# Mutating a minibinder against a TrmB family protein

The target was a putative sugar-specific transcriptional regulator of the TrmB family, from Thermotogae.

Target sequence: MGNIDVILYGKGGESVNIAEVFRSCPYTVTCSTCGGYVWSHFRLPENHLWWLEAAEKDPAGTVGLESIELLFPEKLTGESEFSRGETSPTLEISPCKSYCPECPLYRTRCEGCPATVHYIKERF

Starting binder sequence: QSYRERVLEKVDKYPHVLRKNGVSPEEAKRVIEKLSERHLNFLARLAESGLLSFFAYFIKNQVKRAANQ

In silico complex, binder last:
């Protein structure tokens, strides 16, 4: 009855071209490319897996990619626990496990984590 | 009705979809004459399932593959 979620991760020179096809597909939740890779999140009924599986089995023959992997998420969690909106930064230690005042990247290449009391907000 | 005939009917029915996706119907027909039964079955299923952009892209991919041989 319901839809399933499938992540397609592909590699090859045709990534930009196939991503445009994915953008026109009503089953595509979102997709993008980076450096010769394509990524797409499909949400579709199980009886549509046949064309995704065919592409995974023969990427070159179907969509012109060198390789394709299909991943089947067990659960989509949606937004992160730090939802958009107000934040009240309370942590001393960043989720990256650094203490920002002692991190060599702090204030040079990193403005700190928004979840911490050390985040530099002055330019937002 | 053979898979090739079914696919050719779709090319005749949807020439504007093919052109919109960068494939002339004439190029499509030339490639379809040389495709394997497996590829023709796949194409027929795509078109009959309403996945016309994938149908056009698959044909475009086959045209490119033929040009590189």
């Amino acid at each position: 009855m319901g839809n399933i979620d499938v992540i397609l991760y592909g590699k090859g020179g045709e990534s930009v071209n196939i991503a445009e096809v994915f953008r026109s597909c009503p089953y595509t939740v979102t997709c993008s490319t980076c450096g010769g890779y394509v990524w797409s999140h499909f949400r579709l009924p199980e009886n549509h897996l046949w064309w995704l599986e065919a592409a995974e089995k023969d990427p070159a023959g179907t969509v012109g990619l060198e390789s394709i992997e299909l991943l089947f998420p067990e659960k989509l969690t949606g937004e992160s626990e730090f939802s958009r909106g107000e934040t009240s930064p309370t942590l001393e230690i960043s989720p990256c496990k650094s203490y920002c005042p002692e991190c060599p990247l702090y204030r040079t290449r990193c403005e700190g984590c928004p979840a911490t009391v050390h985040y530099i907000k002055e330019r937002f | 009705q053979s898979y090739r005939e079914r696919v050719l009917e779709k090319v005749d029915k949807y020439p504007h979809v093919l052109r919109k996706n960068g494939v002339s119907p004439e190029e499509a027909k030339r490639v379809i004459e040389k495709l394997s039964e497996r590829h023709l079955n796949f194409l027929a299923r795509l078109a009959e399932s309403g996945l016309l952009s994938f149908f056009a892209y698959f044909i475009k991919n086959q045209v490119k593959r033929a040009a590189n041989q």

All structures and binding outcomes described here are computational predictions, and none has been measured.

## Along binder helices 4 and 5

The first step changed the binder's leucine 46 to phenylalanine and phenylalanine 58 to arginine, and the modelled interaction got weaker. The pair enlarged a side chain in helix 4 and put a charge in place of a ring in helix 5. Neither the variant nor its parent, the starting design, could be placed reliably on the target, so no contact explained the loss.

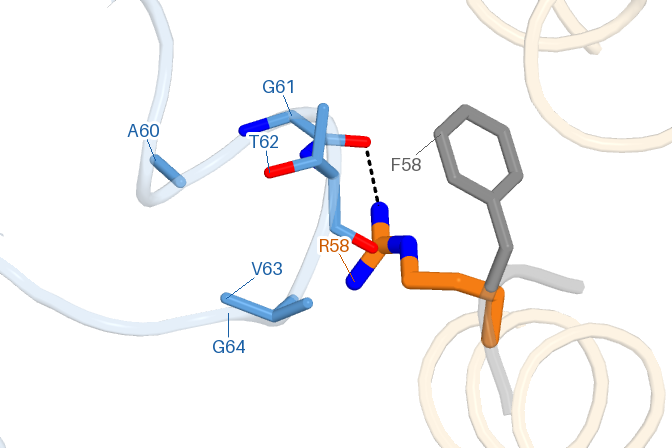
Binder phenylalanine 58 to arginine beside target Ala60 through Gly64, with the old side chain in gray, the new one in orange and target residues in blue. The close-ups each come from a single predicted structure, whose polar contacts are dashed; the text goes by what most predictions agree on, which may be fewer bonds.

Step 2 combined phenylalanine 58 to isoleucine with arginine 65 to glutamate, and was predicted to diminish binding. Isoleucine kept position 58 nonpolar, while glutamate reversed the charge at 65. With the binding mode still uncertain, either could have been responsible.

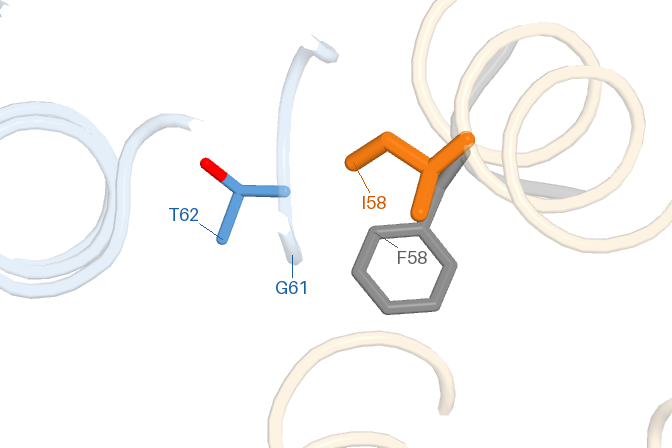
Binder phenylalanine 58 to isoleucine, with target Gly61 and Thr62.

In step 3, phenylalanine 54 to leucine left predicted binding about the same. One hydrophobic side chain replaced another in helix 5 without settling where the binder sat, and the parent was kept.

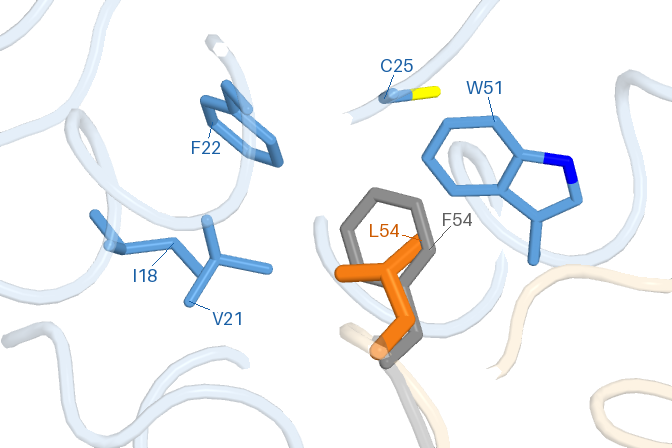
Binder phenylalanine 54 to leucine, with target Ile18, Val21, Phe22, Cys25 and Trp51.

Arginine 45 to leucine and phenylalanine 58 to tyrosine, made together in step 4, were expected to hurt. Helix 4 lost a positive charge and the ring at 58 gained a hydroxyl, but there were no dependable contacts by which to separate their effects.

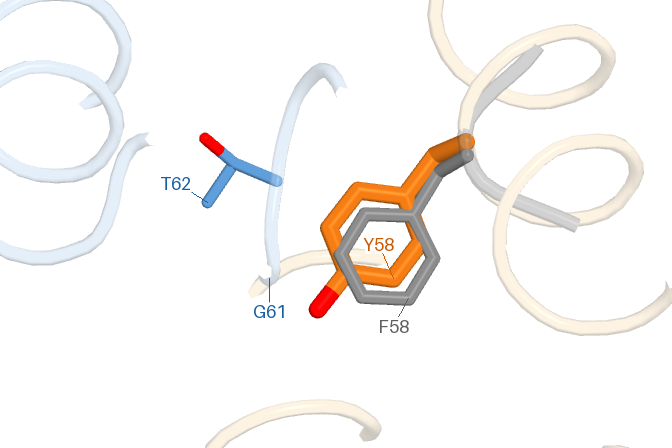
Binder phenylalanine 58 to tyrosine, with target Gly61 and Thr62.

Step 5, phenylalanine 42 to tyrosine, made little difference to the modelled interaction. This helix 4 position kept its bulky ring, the binder's placement remained unclear, and the mutation was dropped.

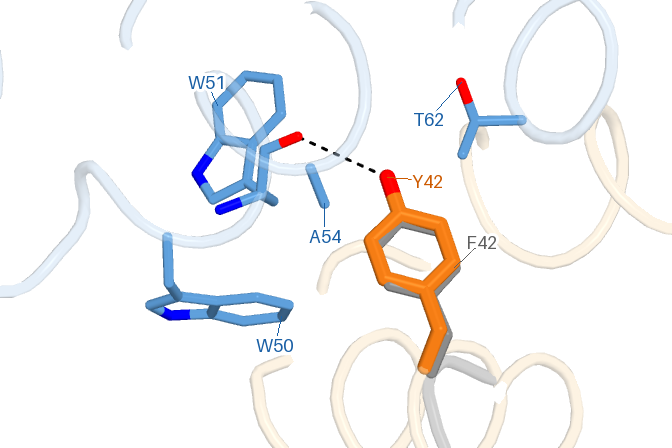
Binder phenylalanine 42 to tyrosine, with target Trp50, Trp51, Ala54 and Thr62.

Phenylalanine 58 to arginine returned on its own in step 6, and the modelled interaction weakened. The mutation was therefore unfavorable even without its partner from step 1. Position 58 may have been a poor place for a charge, although the models were too uncertain to show why.

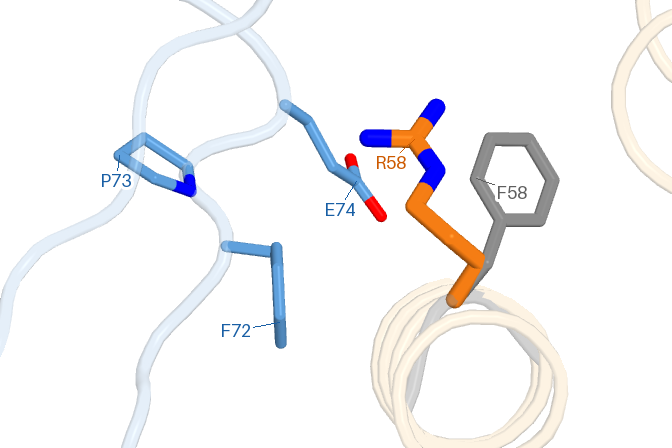
Binder phenylalanine 58 to arginine, with the old binder laid onto the new pose and target Phe72, Pro73 and Glu74 drawn.

Step 7 changed arginine 45 to phenylalanine, which was predicted to diminish binding. A rigid, uncharged ring was apparently a poor substitute for the long, flexible arginine, though no trustworthy contact supported that reading.

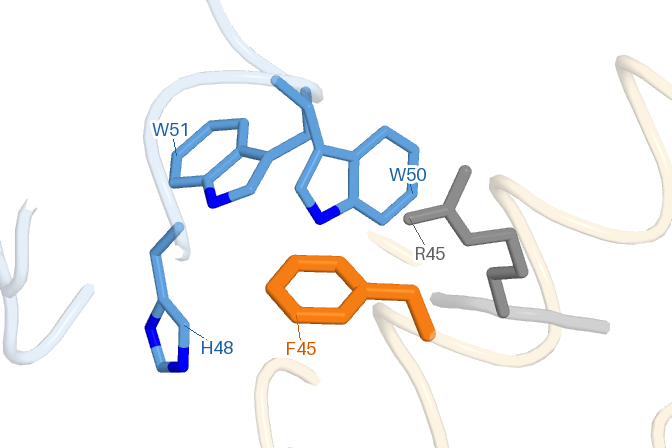
Binder arginine 45 to phenylalanine, with target His48, Trp50 and Trp51.

With asparagine 61 to valine in step 8, predicted binding hardly moved. Helix 5 gave up an amide capable of hydrogen bonding for a small nonpolar group, and the complex stayed poorly defined. The parent kept Asn61.

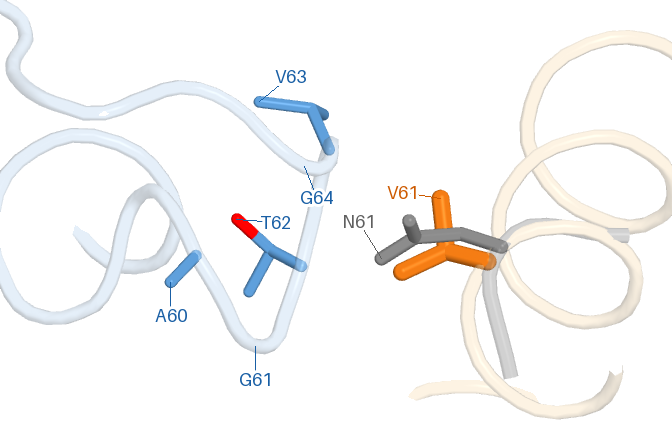
Binder asparagine 61 to valine, with target Ala60 through Gly64.

Step 9, tyrosine 57 to leucine, was expected neither to help nor to hurt, and was not retained. It removed both a ring and a hydroxyl from helix 5. Since neither design had a settled position on the target, the result said little about what Tyr57 could contribute.

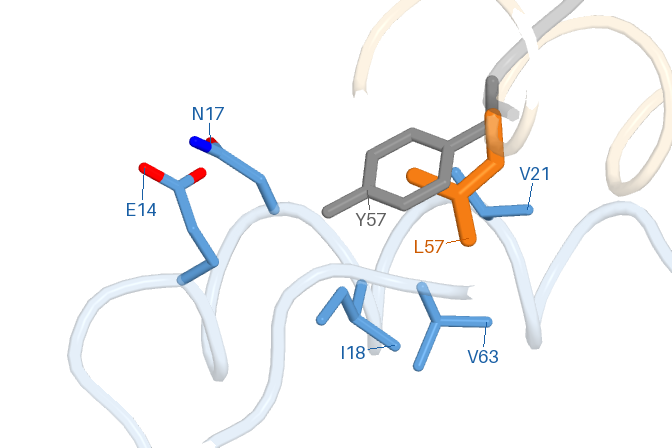
Binder tyrosine 57 to leucine, with target Glu14, Asn17, Ile18, Val21 and Val63.

## Around the target's Trp50, Trp51 and Thr62

In step 10, arginine 45 to tyrosine weakened the modelled interaction. Tyrosine offered a polar tip that phenylalanine lacked, yet it too fell short of arginine. Again there were no reliable contacts to interpret, and the starting design remained the parent.

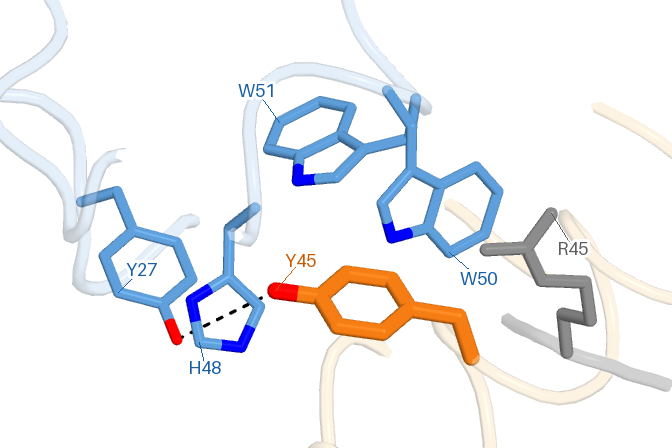
Binder arginine 45 to tyrosine, with target Tyr27, His48, Trp50 and Trp51.

Step 11 changed phenylalanine 42 to valine and was predicted to boost binding. The binder now took up a well-defined position, with Val42 resting against the target's Ala54. Because tyrosine had changed little here, a reasonable inference was that either ring was too bulky and that compact valine let helix 4 lie closer to the target. This variant became the parent.

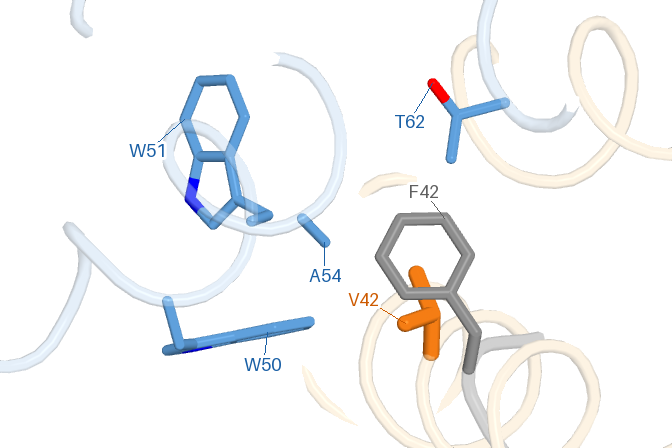
Binder phenylalanine 42 to valine, with target Trp50, Trp51, Ala54 and Thr62.

Step 12 paired leucine 51 to tyrosine with phenylalanine 54 to asparagine, and the modelled interaction got much weaker. In the parent, Leu51, in the loop between helices 4 and 5, had leaned on the target's Trp51, while Phe54 had nestled among the target's Val21, Phe22, Cys25 and Trp51. The variant no longer docked convincingly. A polar amide would be poorly suited to that hydrophobic patch, and tyrosine might have crowded the loop, but the pair did not reveal which mattered more.

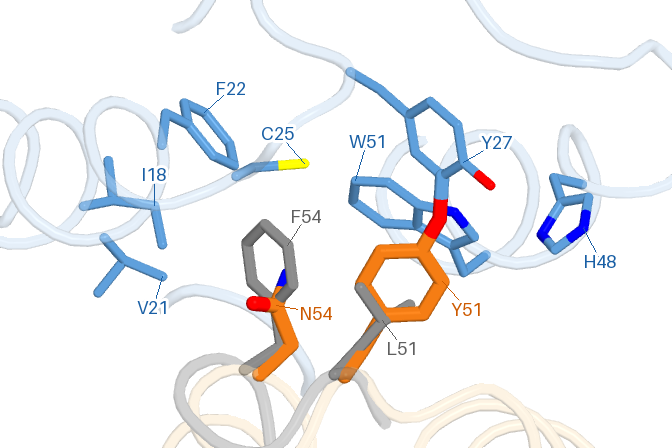
Binder phenylalanine 54 to asparagine and leucine 51 to tyrosine, with target Ile18, Val21, Phe22, Cys25, Tyr27, His48 and Trp51.

Phenylalanine 58 to asparagine, in step 13, was expected to hurt badly. The parent's ring had lain against the target's Thr62, and with asparagine the binder's placement became uncertain. Taken with the earlier arginine result, this suggested that position 58 needed to present a nonpolar surface.

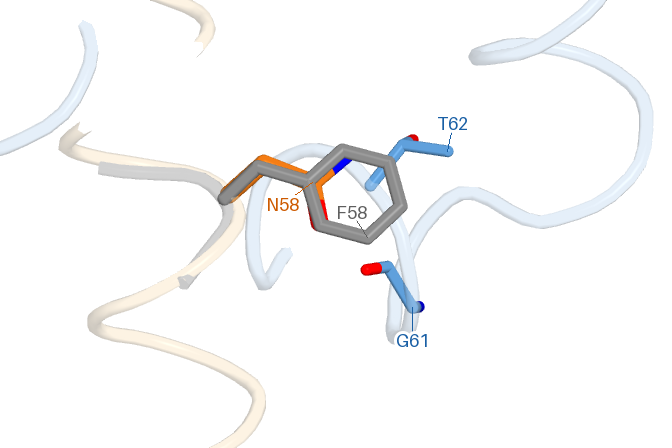
Binder phenylalanine 58 to asparagine, with target Gly61 and Thr62.

Step 14, arginine 45 to alanine, was predicted to diminish binding sharply. Arg45 had packed against the target's Trp50, and trimming it to a methyl group left no clear binding mode. Arginine can lay its long chain and flat, charged tip across a tryptophan ring. That combination may explain why neither alanine nor the aromatic residues tried earlier could stand in for it.

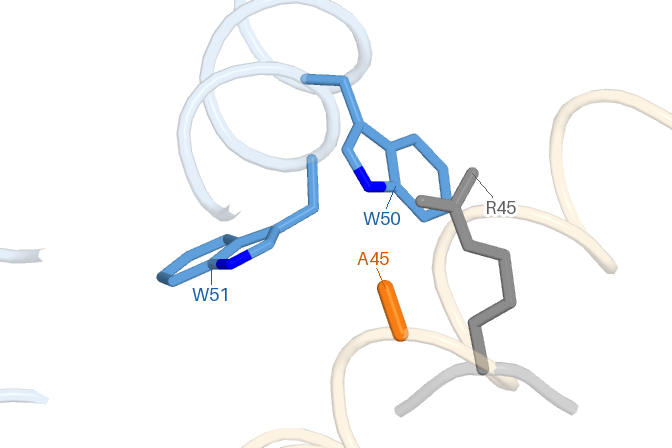
Binder arginine 45 to alanine, with target Trp50 and Trp51.

In step 15, phenylalanine 58 to leucine left the modelled interaction essentially unchanged. Leucine met the target's Thr62 just as phenylalanine had, so the contact seemed to need hydrophobic bulk without requiring a ring. The parent kept Phe58.

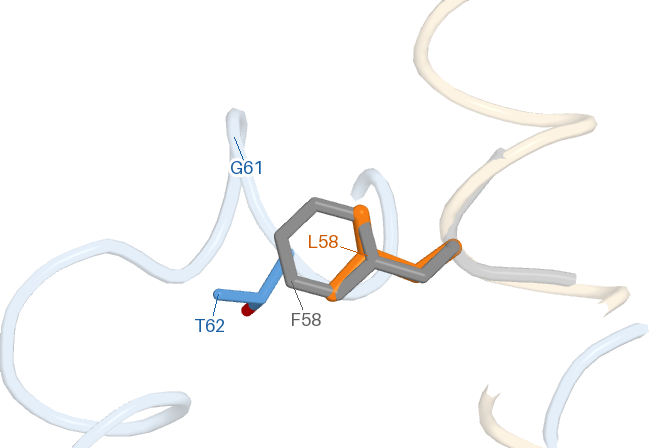
Binder phenylalanine 58 to leucine, with target Gly61 and Thr62.

## Near the target's Val21, Glu14 and Asp58

Step 16 introduced arginine 45 to isoleucine along with serine 53 to phenylalanine, and predicted binding fell steeply. In the parent, Arg45 had covered the target's Trp50, and Ser53 in helix 5 had only grazed the target's Val21 and Ser24. The variant could not be positioned with any certainty. Losing the arginine may have been enough, as it was in step 14, so the effect of the larger residue at 53 remained unknown.

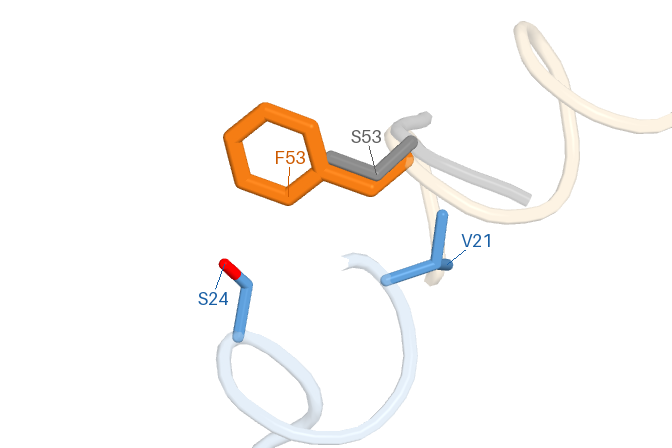
Binder serine 53 to phenylalanine, with target Val21 and Ser24.

Step 17 combined phenylalanine 54 to leucine with lysine 60 to arginine, and the modelled interaction got much stronger. Leu54 kept the hydrophobic contacts with the target's Val21, Phe22 and Trp51, giving up Cys25. Lys60 had found no lasting partner, whereas Arg60 formed a salt bridge with the target's Glu14, an interaction well suited to arginine's broad, charged tip.

Other contacts shifted too. The binder's Leu51 reached the target's Pro26, its Ser53 hydrogen-bonded to the target's Ser24, and its Phe58 gained contact with the target's Val63. Meanwhile the binder's Arg38 lost a salt bridge with the target's Asp58, and its Asn61 lost hydrogen bonds to the backbone of the target's Ala60 and Gly61. Leu54 had been neutral in step 3, but in a parent with no defined binding mode, so the gain could not be assigned to Arg60 alone. Both mutations were carried forward.

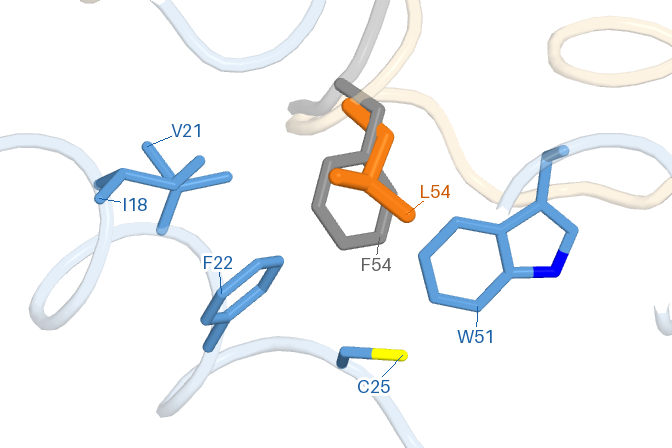
Binder phenylalanine 54 to leucine, with target Ile18, Val21, Phe22, Cys25 and Trp51.

Histidine 39 to methionine, in step 18, was predicted to boost binding. His39 in helix 4 had hydrogen-bonded to the target's Asp58, while methionine only brushed the target's Asp58 and Thr62. Trading a hydrogen bond for such light contact did not readily explain the gain, although a flexible side chain that favors helices might have fitted this edge more easily. The Met39 variant became the parent.

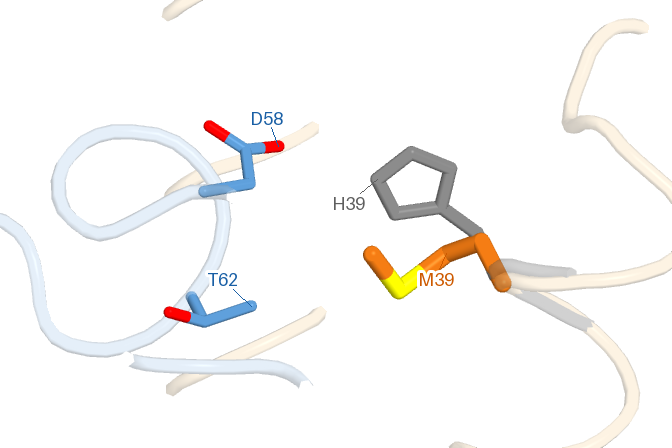
Binder histidine 39 to methionine, with target Asp58 and Thr62.

Step 19 changed methionine 39 to serine and lysine 64 to threonine, which together were expected to hurt. Met39's light contacts disappeared, as did the salt bridge from Lys64 in helix 5 to the target's Glu14, and neither shorter residue found a consistent partner. The lost charge pair was a plausible cause, but the mutations were not tested separately. The parent was kept.

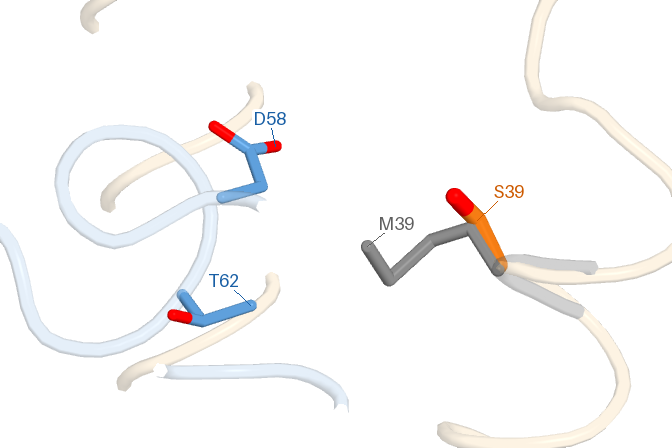
Binder methionine 39 to serine, with target Asp58 and Thr62.

## The interface as a whole

The best design was the one from step 18, carrying histidine 39 to methionine, phenylalanine 42 to valine, phenylalanine 54 to leucine and lysine 60 to arginine. Its predicted binding was far stronger than that of the starting design, and its interface was modelled with confidence.

Final binder sequence: QSYRERVLEKVDKYPHVLRKNGVSPEEAKRVIEKLSERMLNVLARLAESGLLSLFAYFIRNQVKRAANQ

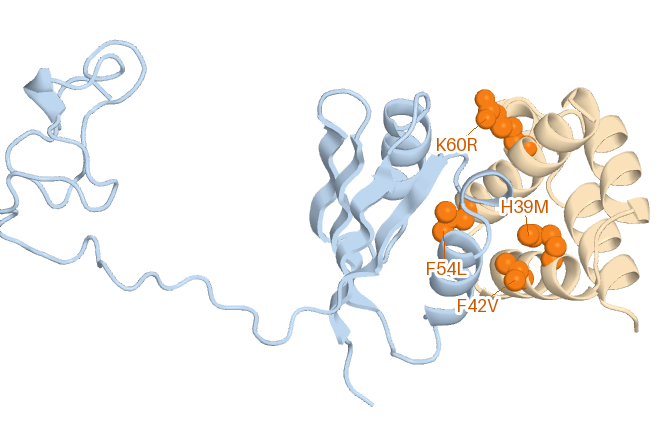
The whole final complex, with the target in pale blue, the binder in pale orange and the side chains that differ from the start as orange spheres.

The predictions favored a binder that covered the target's tryptophans and the hydrophobic patch beside them. From helix 4, a compact Val42 met the target's Trp50 and Ala54, Arg45 lay on Trp50, and Leu46 touched Trp50 and Trp51. The binder's Leu51 covered the target's Pro26, Tyr27 and Trp51, and its Leu54 fitted against Val21, Phe22 and Trp51. Further along helix 5, Tyr57 rested on the target's Asn17, Ile18, Val21 and Val63, and Phe58 on Thr62 and Val63. Leucine had served about as well at 58 in an earlier parent.

Around this core, the models favored positive side chains facing the target's acidic residues. The binder's Arg60 and Lys64 paired with the target's Glu14, which also accepted a hydrogen bond from Tyr57, and its Arg65 paired with the target's Asp58. The binder's Ser53 hydrogen-bonded to the target's Ser24, and its Asn61 and Gln62 to the backbone of the target's Thr62 and Gly61, respectively. At binder position 39, methionine was preferred to histidine.

The predictions argued against a bulky ring at binder position 42, against replacing Arg45, and against asparagine or arginine at 58. Less firmly, because the evidence came from paired mutations, they also discouraged making the hydrophobic residues at 51 and 54 more polar or removing the positive charge at 64.